Side-chain changes in a minibinder against a pathogenicity island protein

Target, a pathogenicity island protein or possibly one domain of it: MHYNPKVINSKIKAMRSQIESLYHLNMNHVITNDNDMLVSVSYPLDKLVLYIIEEKDKLEYYMKTAQDRLNLFKNIIKNYSENEQQDVMRYMLSSGKVKNEGVIERLKVDIYKVESRKRQERQNQREELHRIEFNKHLEQVKKELS

Starting binder, 74 residues: SSLADRLLDLAEFLATFNSDNDDDEAEAAYEAFKEALEEADGDEERMVEIAEEFLEKYGGGSFALRLLQDIVAD

A model of the two together, with the target as the first chain:
């Protein structure tokens, strides 16, 4: 799931592997024409470089947001007992195969509560930004009418 | 091997879980840990000793060692 360190690591490894393959992309081919001359064919390097930069930016954004999710997960289970924390970690490591159902249901409820708060906070921020933009517009209109 | 794969999976899981605090030293230690497991492949007692040493330093204490015991018990 989004909070499982095993899933996070797997996706980071996949994204890194994709970027590495771009560095090893062989855009130059050596071919022989009818006169036994070597001819090189190349791909536009500037477009490849821009694409690599974009993929690196995507990886950096995922790593930053994944760290935030891991920190939030740690804070959720911080007050669980040591045995409950271990049950959660066994569940995550086993990809759901080993579970204490009571502990895992508590975890799901606690994650839902946190995600609901985050959705409300984002909505409040959007409403505040709309209020700020509206007030800027009003101030501009006042200046133009004076 | 299956044991080596499980030990690497545990180490990667814990490294990802604890990643916010550390880094260049831990990454180098992890790569050394991988090489040591490959060298010791087939010697299960040696592999467990290598994993215990790595996890004690980088894996988050007694929690990591209890997860190791679960893997060894399988």
């Amino acid at each position: 799931m989004h909070y499982n360190p095993k899933v996070i690591n797997s996706k980071i490894k996949a994204m890194r592997s994709q970027i590495e393959s771009l560095y090893h992309l062989n855009m130059n081919h050596v071919i022989t024409n009818d006169n036994d001359m070597l001819v090189s064919v190349s791909y536009p390097l500037d477009k490849l470089v821009l694409y690599i930069i974009e993929e690196k930016d995507k990886l950096e954004y995922y790593m930053k947001t994944a760290q935030d999710r891991l920190n939030l997960f740690k804070n959720i289970i911080k007050n669980y007992s040591e045995n409950e924390q271990q049950d959660v970690m066994r569940y995550m490591l086993s990809s759901g195969k080993v579970k204490n159902e009571g502990v895992i249901e508590r975890l799901k409820v606690d994650i839902y509560k946190v995600e609901s708060r985050k959705r409300q906070e984002r909505q409040n921020q959007r409403e505040e930004l709309h209020r700020i933009e509206f007030n800027k517009h009003l101030e501009q209109v006042k200046k133009e009418l004076s | 091997s299956s044991l080596a794969d499980r030990l690497l999976d545990l180490a990667e899981f814990l490294a990802t879980f604890n990643s916010d605090n550390d880094d260049d030293e831990a990454e180098a230690a992890y790569e050394a840990f991988k090489e040591a497991l490959e060298e010791a492949d087939g010697d299960e007692e040696r592999m467990v000793e290598i994993a215990e040493e790595f996890l004690e330093k980088y894996g988050g204490g007694s929690f990591a060692l209890r997860l190791l015991q679960d893997i060894v018990a399988d």

The site lies on the target's helices, where a nonpolar patch of Pro5, Phe73, Met89, Met92 and Leu93 is bordered by Lys6, Lys13, Lys74 and Arg90. The starting binder meets the patch with Phe13 and Phe17 from helix 1 and Phe63 and Leu67 from helix 4, while its acidic side chains pair with the basic border. All structures are computed, and every effect on binding is a prediction from the modelled interface, not a measurement. Each candidate is made from the current lead, initially the starting binder, and compared with it.

The first candidate, p.Asn18Gln, is predicted to bind much more weakly. Binder Asn18, in helix 1, only grazes target Lys74. Glutamine keeps the amide and adds one carbon, yet the complex no longer has a reliable modelled arrangement. So faint a contact does not explain the loss.

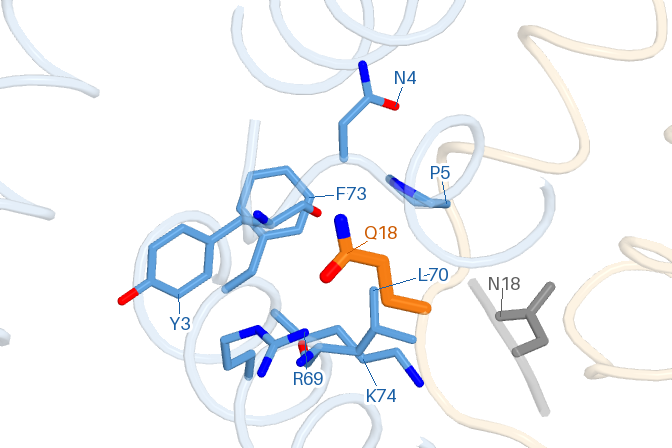
The change p.Asn18Gln overlaid on the earlier pose near target Leu70, Phe73 and Lys74, with the old side chain gray, the new one orange and target residues blue. Each close-up shows one of several predicted models, with close polar atoms joined by dashes; the text counts only contacts that most of the models share.

With p.Leu10Met, predicted binding is also much weaker. Binder Leu10 sits in helix 1, just within reach of target Leu93, and the methionine version cannot be placed on the target with confidence. Branched leucine may help support the binder's own helices, though that is an inference.

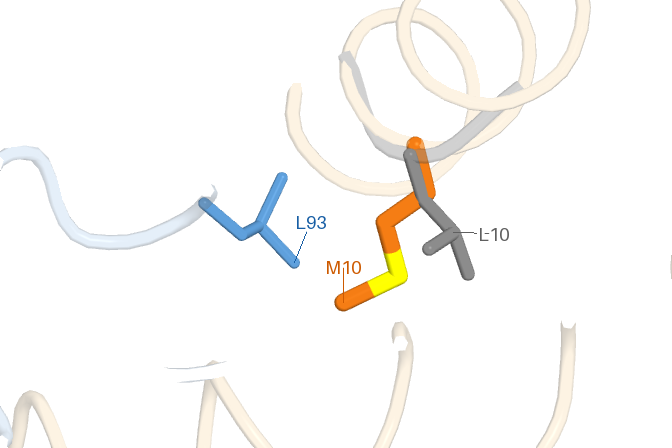
The change p.Leu10Met overlaid on the earlier pose beside target Leu93.

The change p.Asp9Tyr is predicted to weaken binding greatly. Binder Asp9, in helix 1, lies against target Lys6 and forms a salt bridge with it. Tyrosine replaces that negative charge with a bulky neutral ring, which plausibly explains why no dependable pose remains.

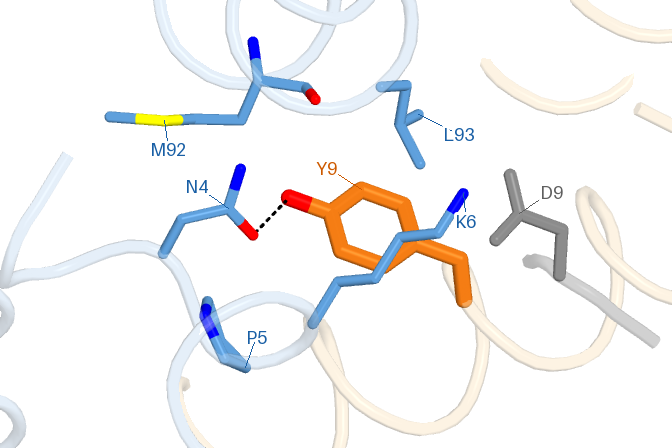
The change p.Asp9Tyr near target Pro5, Lys6 and Leu93.

Next, p.Leu67Arg is expected to bind far more weakly. In helix 4, binder Leu67 rests against target Met89 and Arg90. Arginine would bring positive charge to a nonpolar contact beside another arginine, and the binder's placement becomes uncertain.

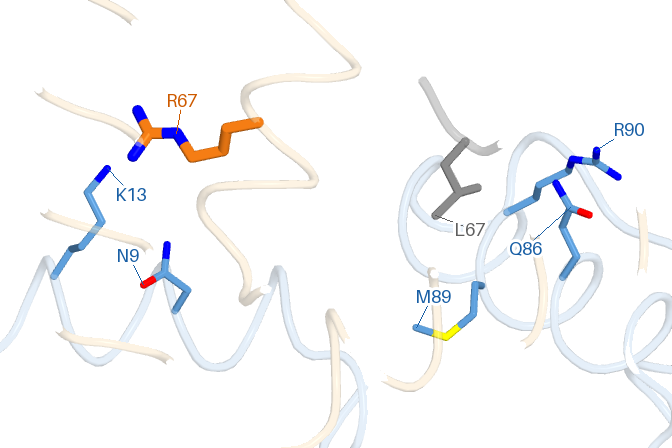
The change p.Leu67Arg overlaid on the earlier pose near target Gln86, Met89 and Arg90.

For p.Leu10Arg, the prediction is much weaker binding. The light touch on target Leu93 gives way to an unsettled complex. Since both nonpolar methionine and charged arginine fare badly here, charge alone cannot be the reason, and leucine's shape may matter. The starting binder remains the current lead.

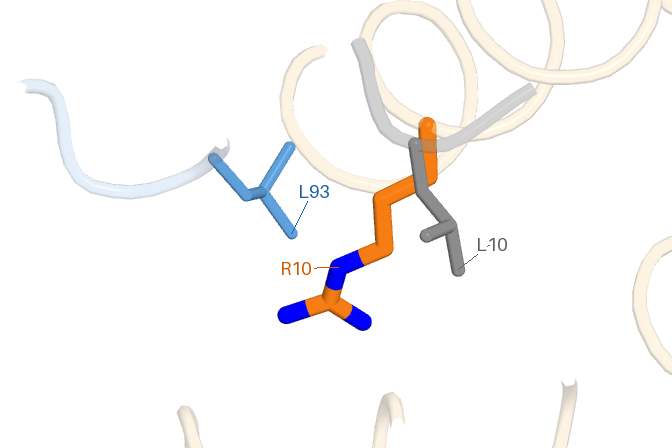
The change p.Leu10Arg overlaid on the earlier pose beside target Leu93.

The candidate p.Asp22Phe is predicted to bind more tightly. Binder Asp22, in the loop after helix 1, has no consistent contact with the target. Phenylalanine nestles among target Ile8, Ile12, Met63, Ala66, Gln67 and Leu70, and its backbone hydrogen-bonds to target Arg16. Binder Ser19 and Asn21 gain backbone hydrogen bonds to target Gln67, and binder Glu12 now packs against target Asn9. The ring appears to anchor the loop in a second, largely nonpolar patch. This becomes the current lead.

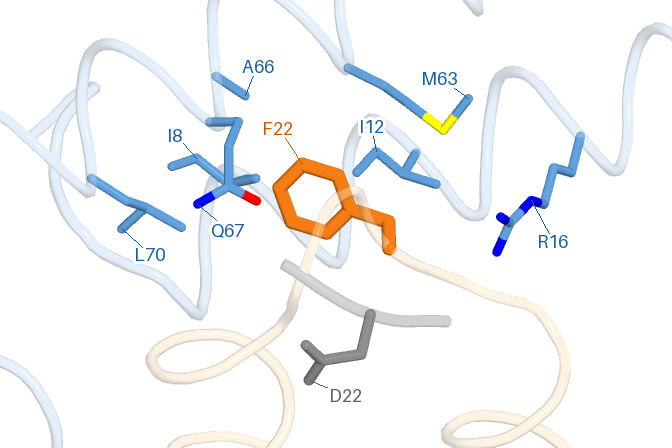
The change p.Asp22Phe among target Ile8, Ile12, Met63 and Leu70, with the old binder overlaid on the new pose.

Adding p.Phe63Leu gives tighter predicted binding. Binder Phe63, in helix 4, leans on target Met89, whereas leucine reaches target Gln85 and Gln86 as well. Binder Arg66 gains packing against target Glu82 and a backbone hydrogen bond to Gln86. Binder Leu10 settles against target Leu93, although binder Leu67 loses its contact with Gln86. The smaller side chain may let helix 4 seat better. The current lead now carries p.Asp22Phe/p.Phe63Leu.

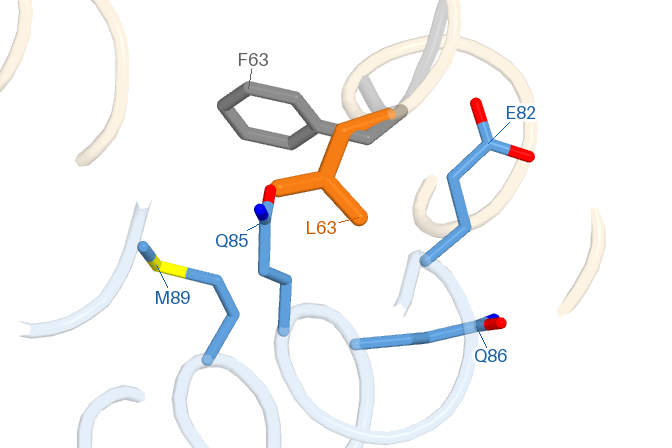
The change p.Phe63Leu near target Glu82, Gln85, Gln86 and Met89.

Predicted binding is far weaker with p.Arg66Tyr. From helix 4, binder Arg66 forms a salt bridge with target Glu82 and hydrogen bonds with target Asn83 and Gln86. Tyrosine retains only the packing on Gln86. Binder Asp70 also loses its hydrogen bond to that glutamine, and binder Leu10 slips off target Leu93. This polar corner seems to need arginine's charge and multiple hydrogen-bond donors.

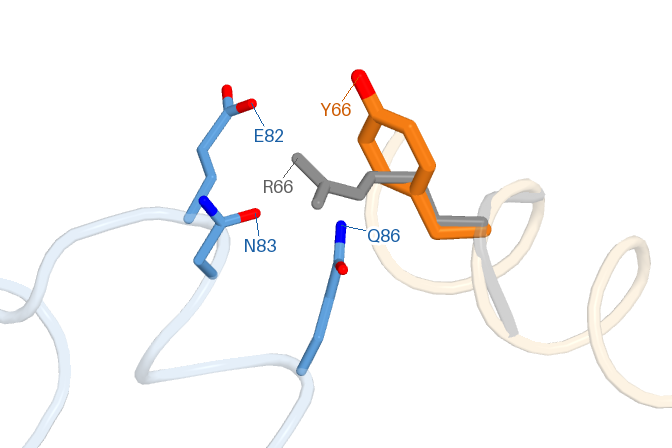
The change p.Arg66Tyr near target Glu82, Asn83 and Gln86.

The charge reversal p.Asp70Lys is predicted to bind much more weakly. One turn further along helix 4, binder Asp70 hydrogen-bonds to target Gln86 and forms a salt bridge with target Arg90. Lysine would turn that attraction into repulsion, and no convincing pose emerges.

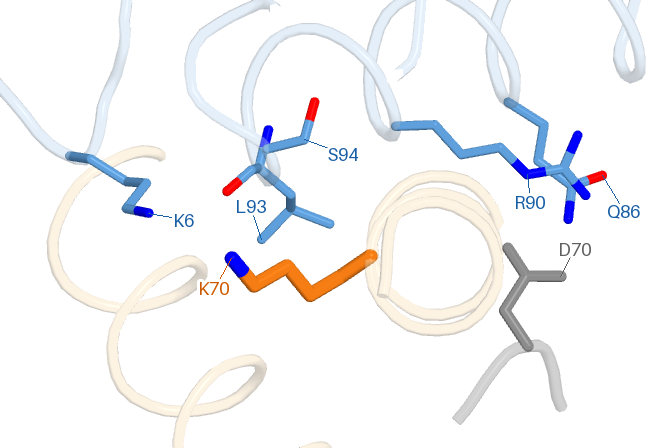
The change p.Asp70Lys overlaid on the earlier pose near target Gln86 and Arg90.

For p.Leu67Val, computed binding is much weaker. Both side chains pack against target Met89, so the contacts alone do not explain the drop. Valine is shorter and less favorable in a helix. Together with the arginine result, this suggests that binder position 67 needs both leucine's nonpolar character and its shape.

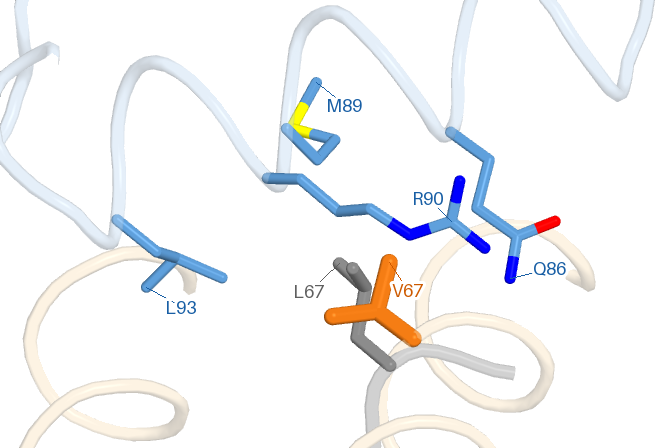
The change p.Leu67Val near target Gln86, Met89 and Arg90.

The candidate p.Phe17Trp is predicted to bind more weakly. Binder Phe17, in helix 1, sits among target Pro5, Phe73, Lys74 and Met89, with a backbone hydrogen bond to Lys74. Tryptophan keeps all of these and also reaches target Leu70, Ile77 and Met92. However, binder Leu10 leaves target Leu93, and binder Ser19 and Arg66 lose backbone hydrogen bonds to target Gln67 and Gln86, respectively. The larger ring may gain local contact at the expense of the wider fit.

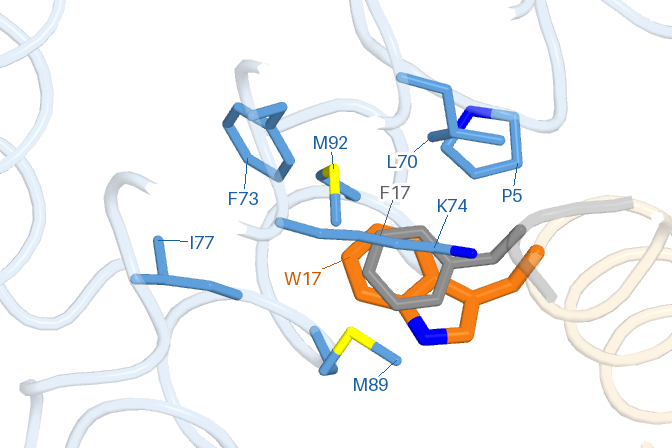
The change p.Phe17Trp among target Pro5, Phe73, Lys74, Ile77 and Met89.

With p.Phe13Trp, the binder is expected to bind far more weakly. Binder Phe13, a turn earlier in helix 1, contacts target Pro5, Lys6, Met89, Met92 and Leu93. Tryptophan preserves that set and adds a hydrogen bond to target Asn4, but the same backbone hydrogen bonds from binder Ser19 and Arg66 disappear. Extra bulk here probably shifts the binder.

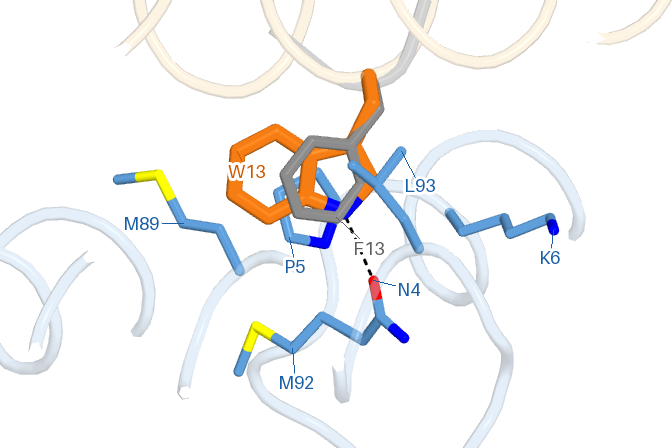
The change p.Phe13Trp near target Asn4, Pro5, Met89, Met92 and Leu93.

At the same position, p.Phe13Met is predicted to bind more tightly. Methionine touches the same target residues as phenylalanine. Binder Leu67 regains target Gln86, while binder Leu10 loses target Leu93. This exchange does not clearly explain the gain, but a flexible nonpolar chain may fit the patch more easily than either rigid ring system. The current lead becomes p.Phe13Met/p.Asp22Phe/p.Phe63Leu.

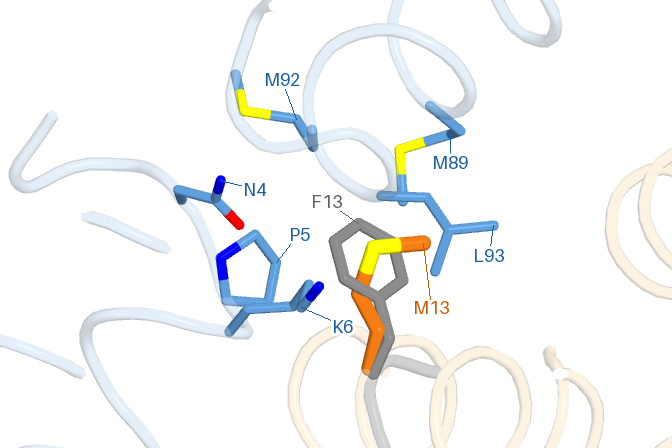
The change p.Phe13Met near target Pro5, Lys6, Met89, Met92 and Leu93.

Much weaker binding is predicted for p.Asp20Asn. Binder Asp20, in the loop, pairs with target Lys74 in the starting design but only brushes target Gln67 in the current lead. Asparagine has nearly the same shape without the charge, and it leaves the pose in doubt. The slight contact does not account for this.

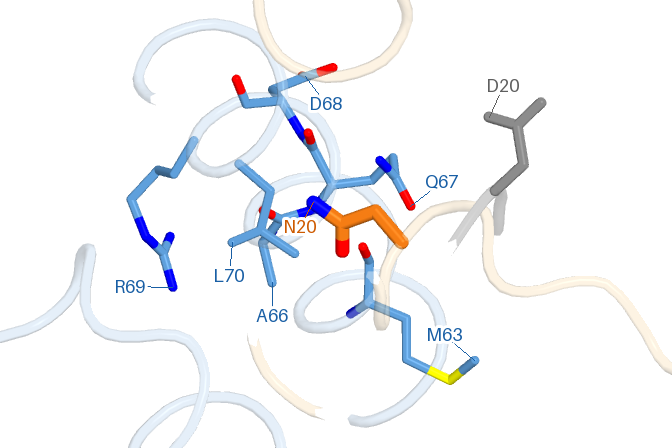
The change p.Asp20Asn overlaid on the earlier pose near target Met63, Gln67 and Leu70.

Made on the current lead, p.Leu67Arg is again predicted to bind much more weakly. Binder Leu67 now packs against target Gln86 and Met89, and arginine once more yields no trustworthy complex. The gains elsewhere apparently cannot offset a positive charge at this nonpolar contact.

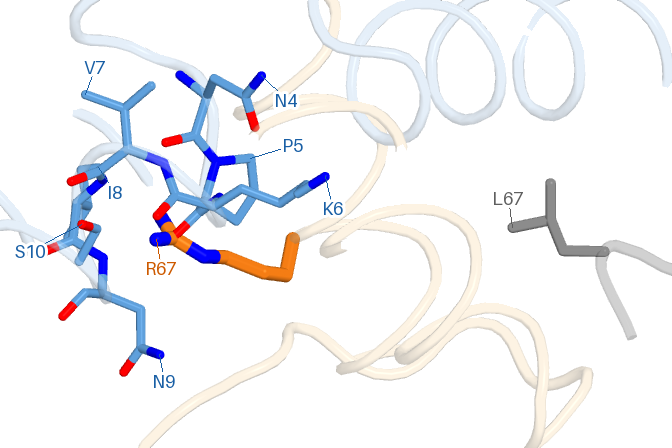
The change p.Leu67Arg overlaid on the earlier pose, with target residues Asn4 through Ser10 drawn.

The change p.Met13Gln sharply weakens predicted binding. Binder Met13 lies against target Pro5, Lys6, Met89, Met92 and Leu93, whereas the glutamine version has no well-defined placement. Glutamine is similar in length and flexibility, but its amide is costly to bury. Position 13 therefore seems to need nonpolar character as well as modest size.

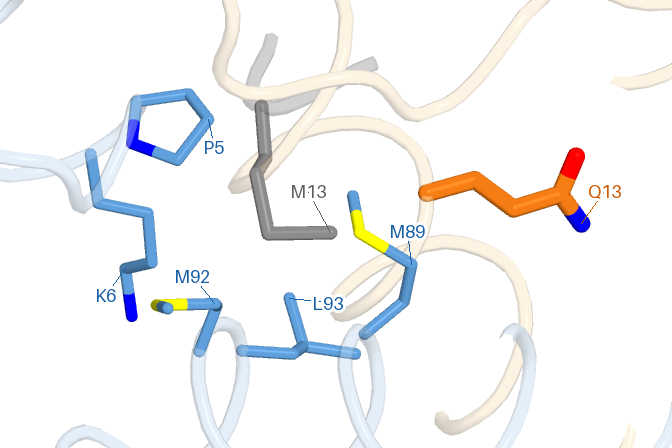
The change p.Met13Gln overlaid on the earlier pose near target Pro5, Met89, Met92 and Leu93.

With p.Asp5Glu, predicted binding is essentially unchanged. Neither acid makes a lasting target contact from this early position in binder helix 1, so the extra carbon has little to affect. The change is not carried forward.

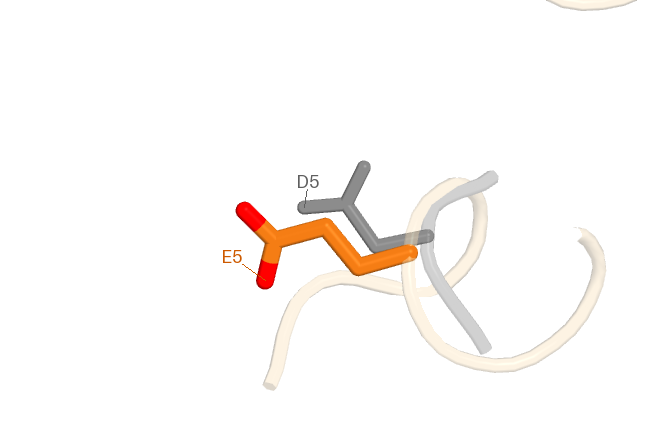
The change p.Asp5Glu, with no target residue close enough to be drawn.

The candidate p.Phe17Gln is predicted to bind far more weakly. It removes the binder ring that sits among target Pro5, Phe73, Lys74 and Met89, and the complex cannot be modelled with confidence. With tryptophan also less favorable, this pocket appears to suit a nonpolar group of about phenylalanine's size.

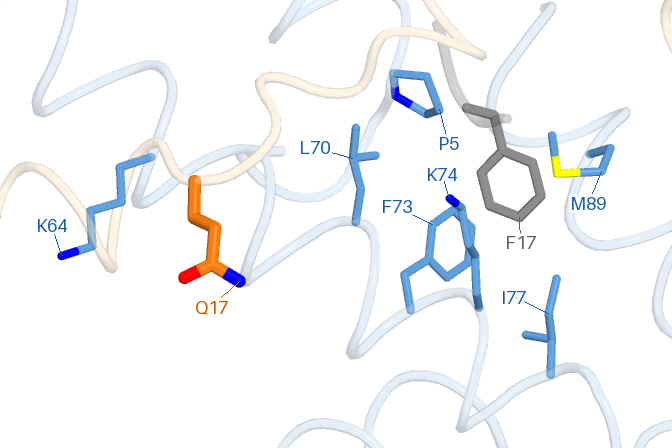
The change p.Phe17Gln overlaid on the earlier pose near target Pro5, Phe73, Lys74 and Met89.

For p.Asp20Glu, predicted binding stays about the same. Like aspartate, glutamate only skims target Gln67. Set beside the asparagine result, this suggests that negative charge matters more than length at binder position 20, perhaps through longer-range attraction to the basic site or an effect on the loop. The current lead keeps Asp20.

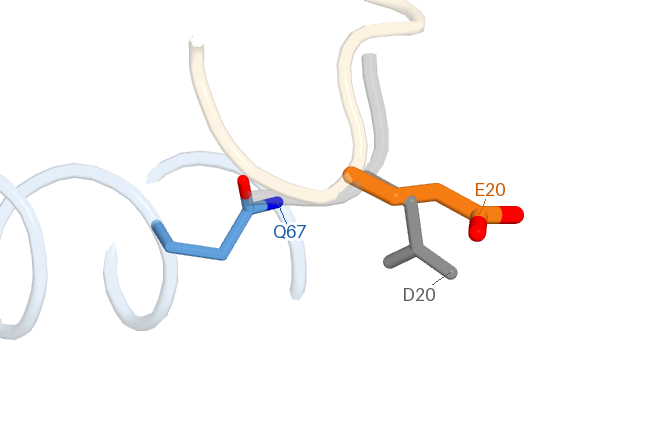
The change p.Asp20Glu beside target Gln67.

The best design overall is p.Phe13Met/p.Asp22Phe/p.Phe63Leu. It is predicted to bind much more tightly than the starting binder, and its interface is modelled with confidence.

Final binder: SSLADRLLDLAEMLATFNSDNFDDEAEAAYEAFKEALEEADGDEERMVEIAEEFLEKYGGGSLALRLLQDIVAD

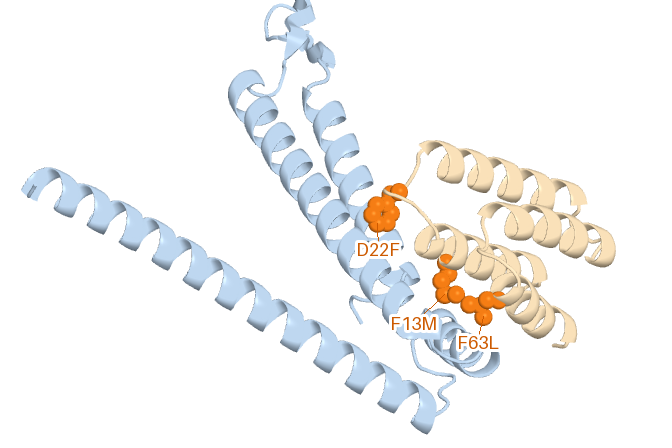
The whole final complex, with the target pale blue, the binder pale orange and the side chains that differ from the start as orange spheres.

The predictions favor a binder that covers two nonpolar patches on this target. The patch around target Pro5, Phe73 and Met89 is best served by flexible methionine at binder position 13, phenylalanine at 17, and leucines at 63 and 67, with binder Thr16 resting against target Pro5 and Asn9. The patch around target Ile8, Ile12, Met63 and Leu70 takes a phenylalanine from binder loop position 22, supported by a backbone hydrogen bond between binder Asn21 and target Gln67.

Around these patches, the predictions favor complementary charges: binder Arg66 against target Glu82, Asn83 and Gln86, binder Asp70 against target Arg90, and binder Glu12, which is never varied, against target Lys13. They also favor keeping the binder's Asp9, Leu10, Asn18 and an acid at 20, although these contribute little direct contact in the final model. The changes to avoid in the binder are tryptophan or glutamine at 13 and 17, arginine or valine at 67, and loss or reversal of the charges at 9, 20, 66 and 70. A larger side chain that touches more of the target can still lower predicted binding, so each change needs to be judged across the whole interface.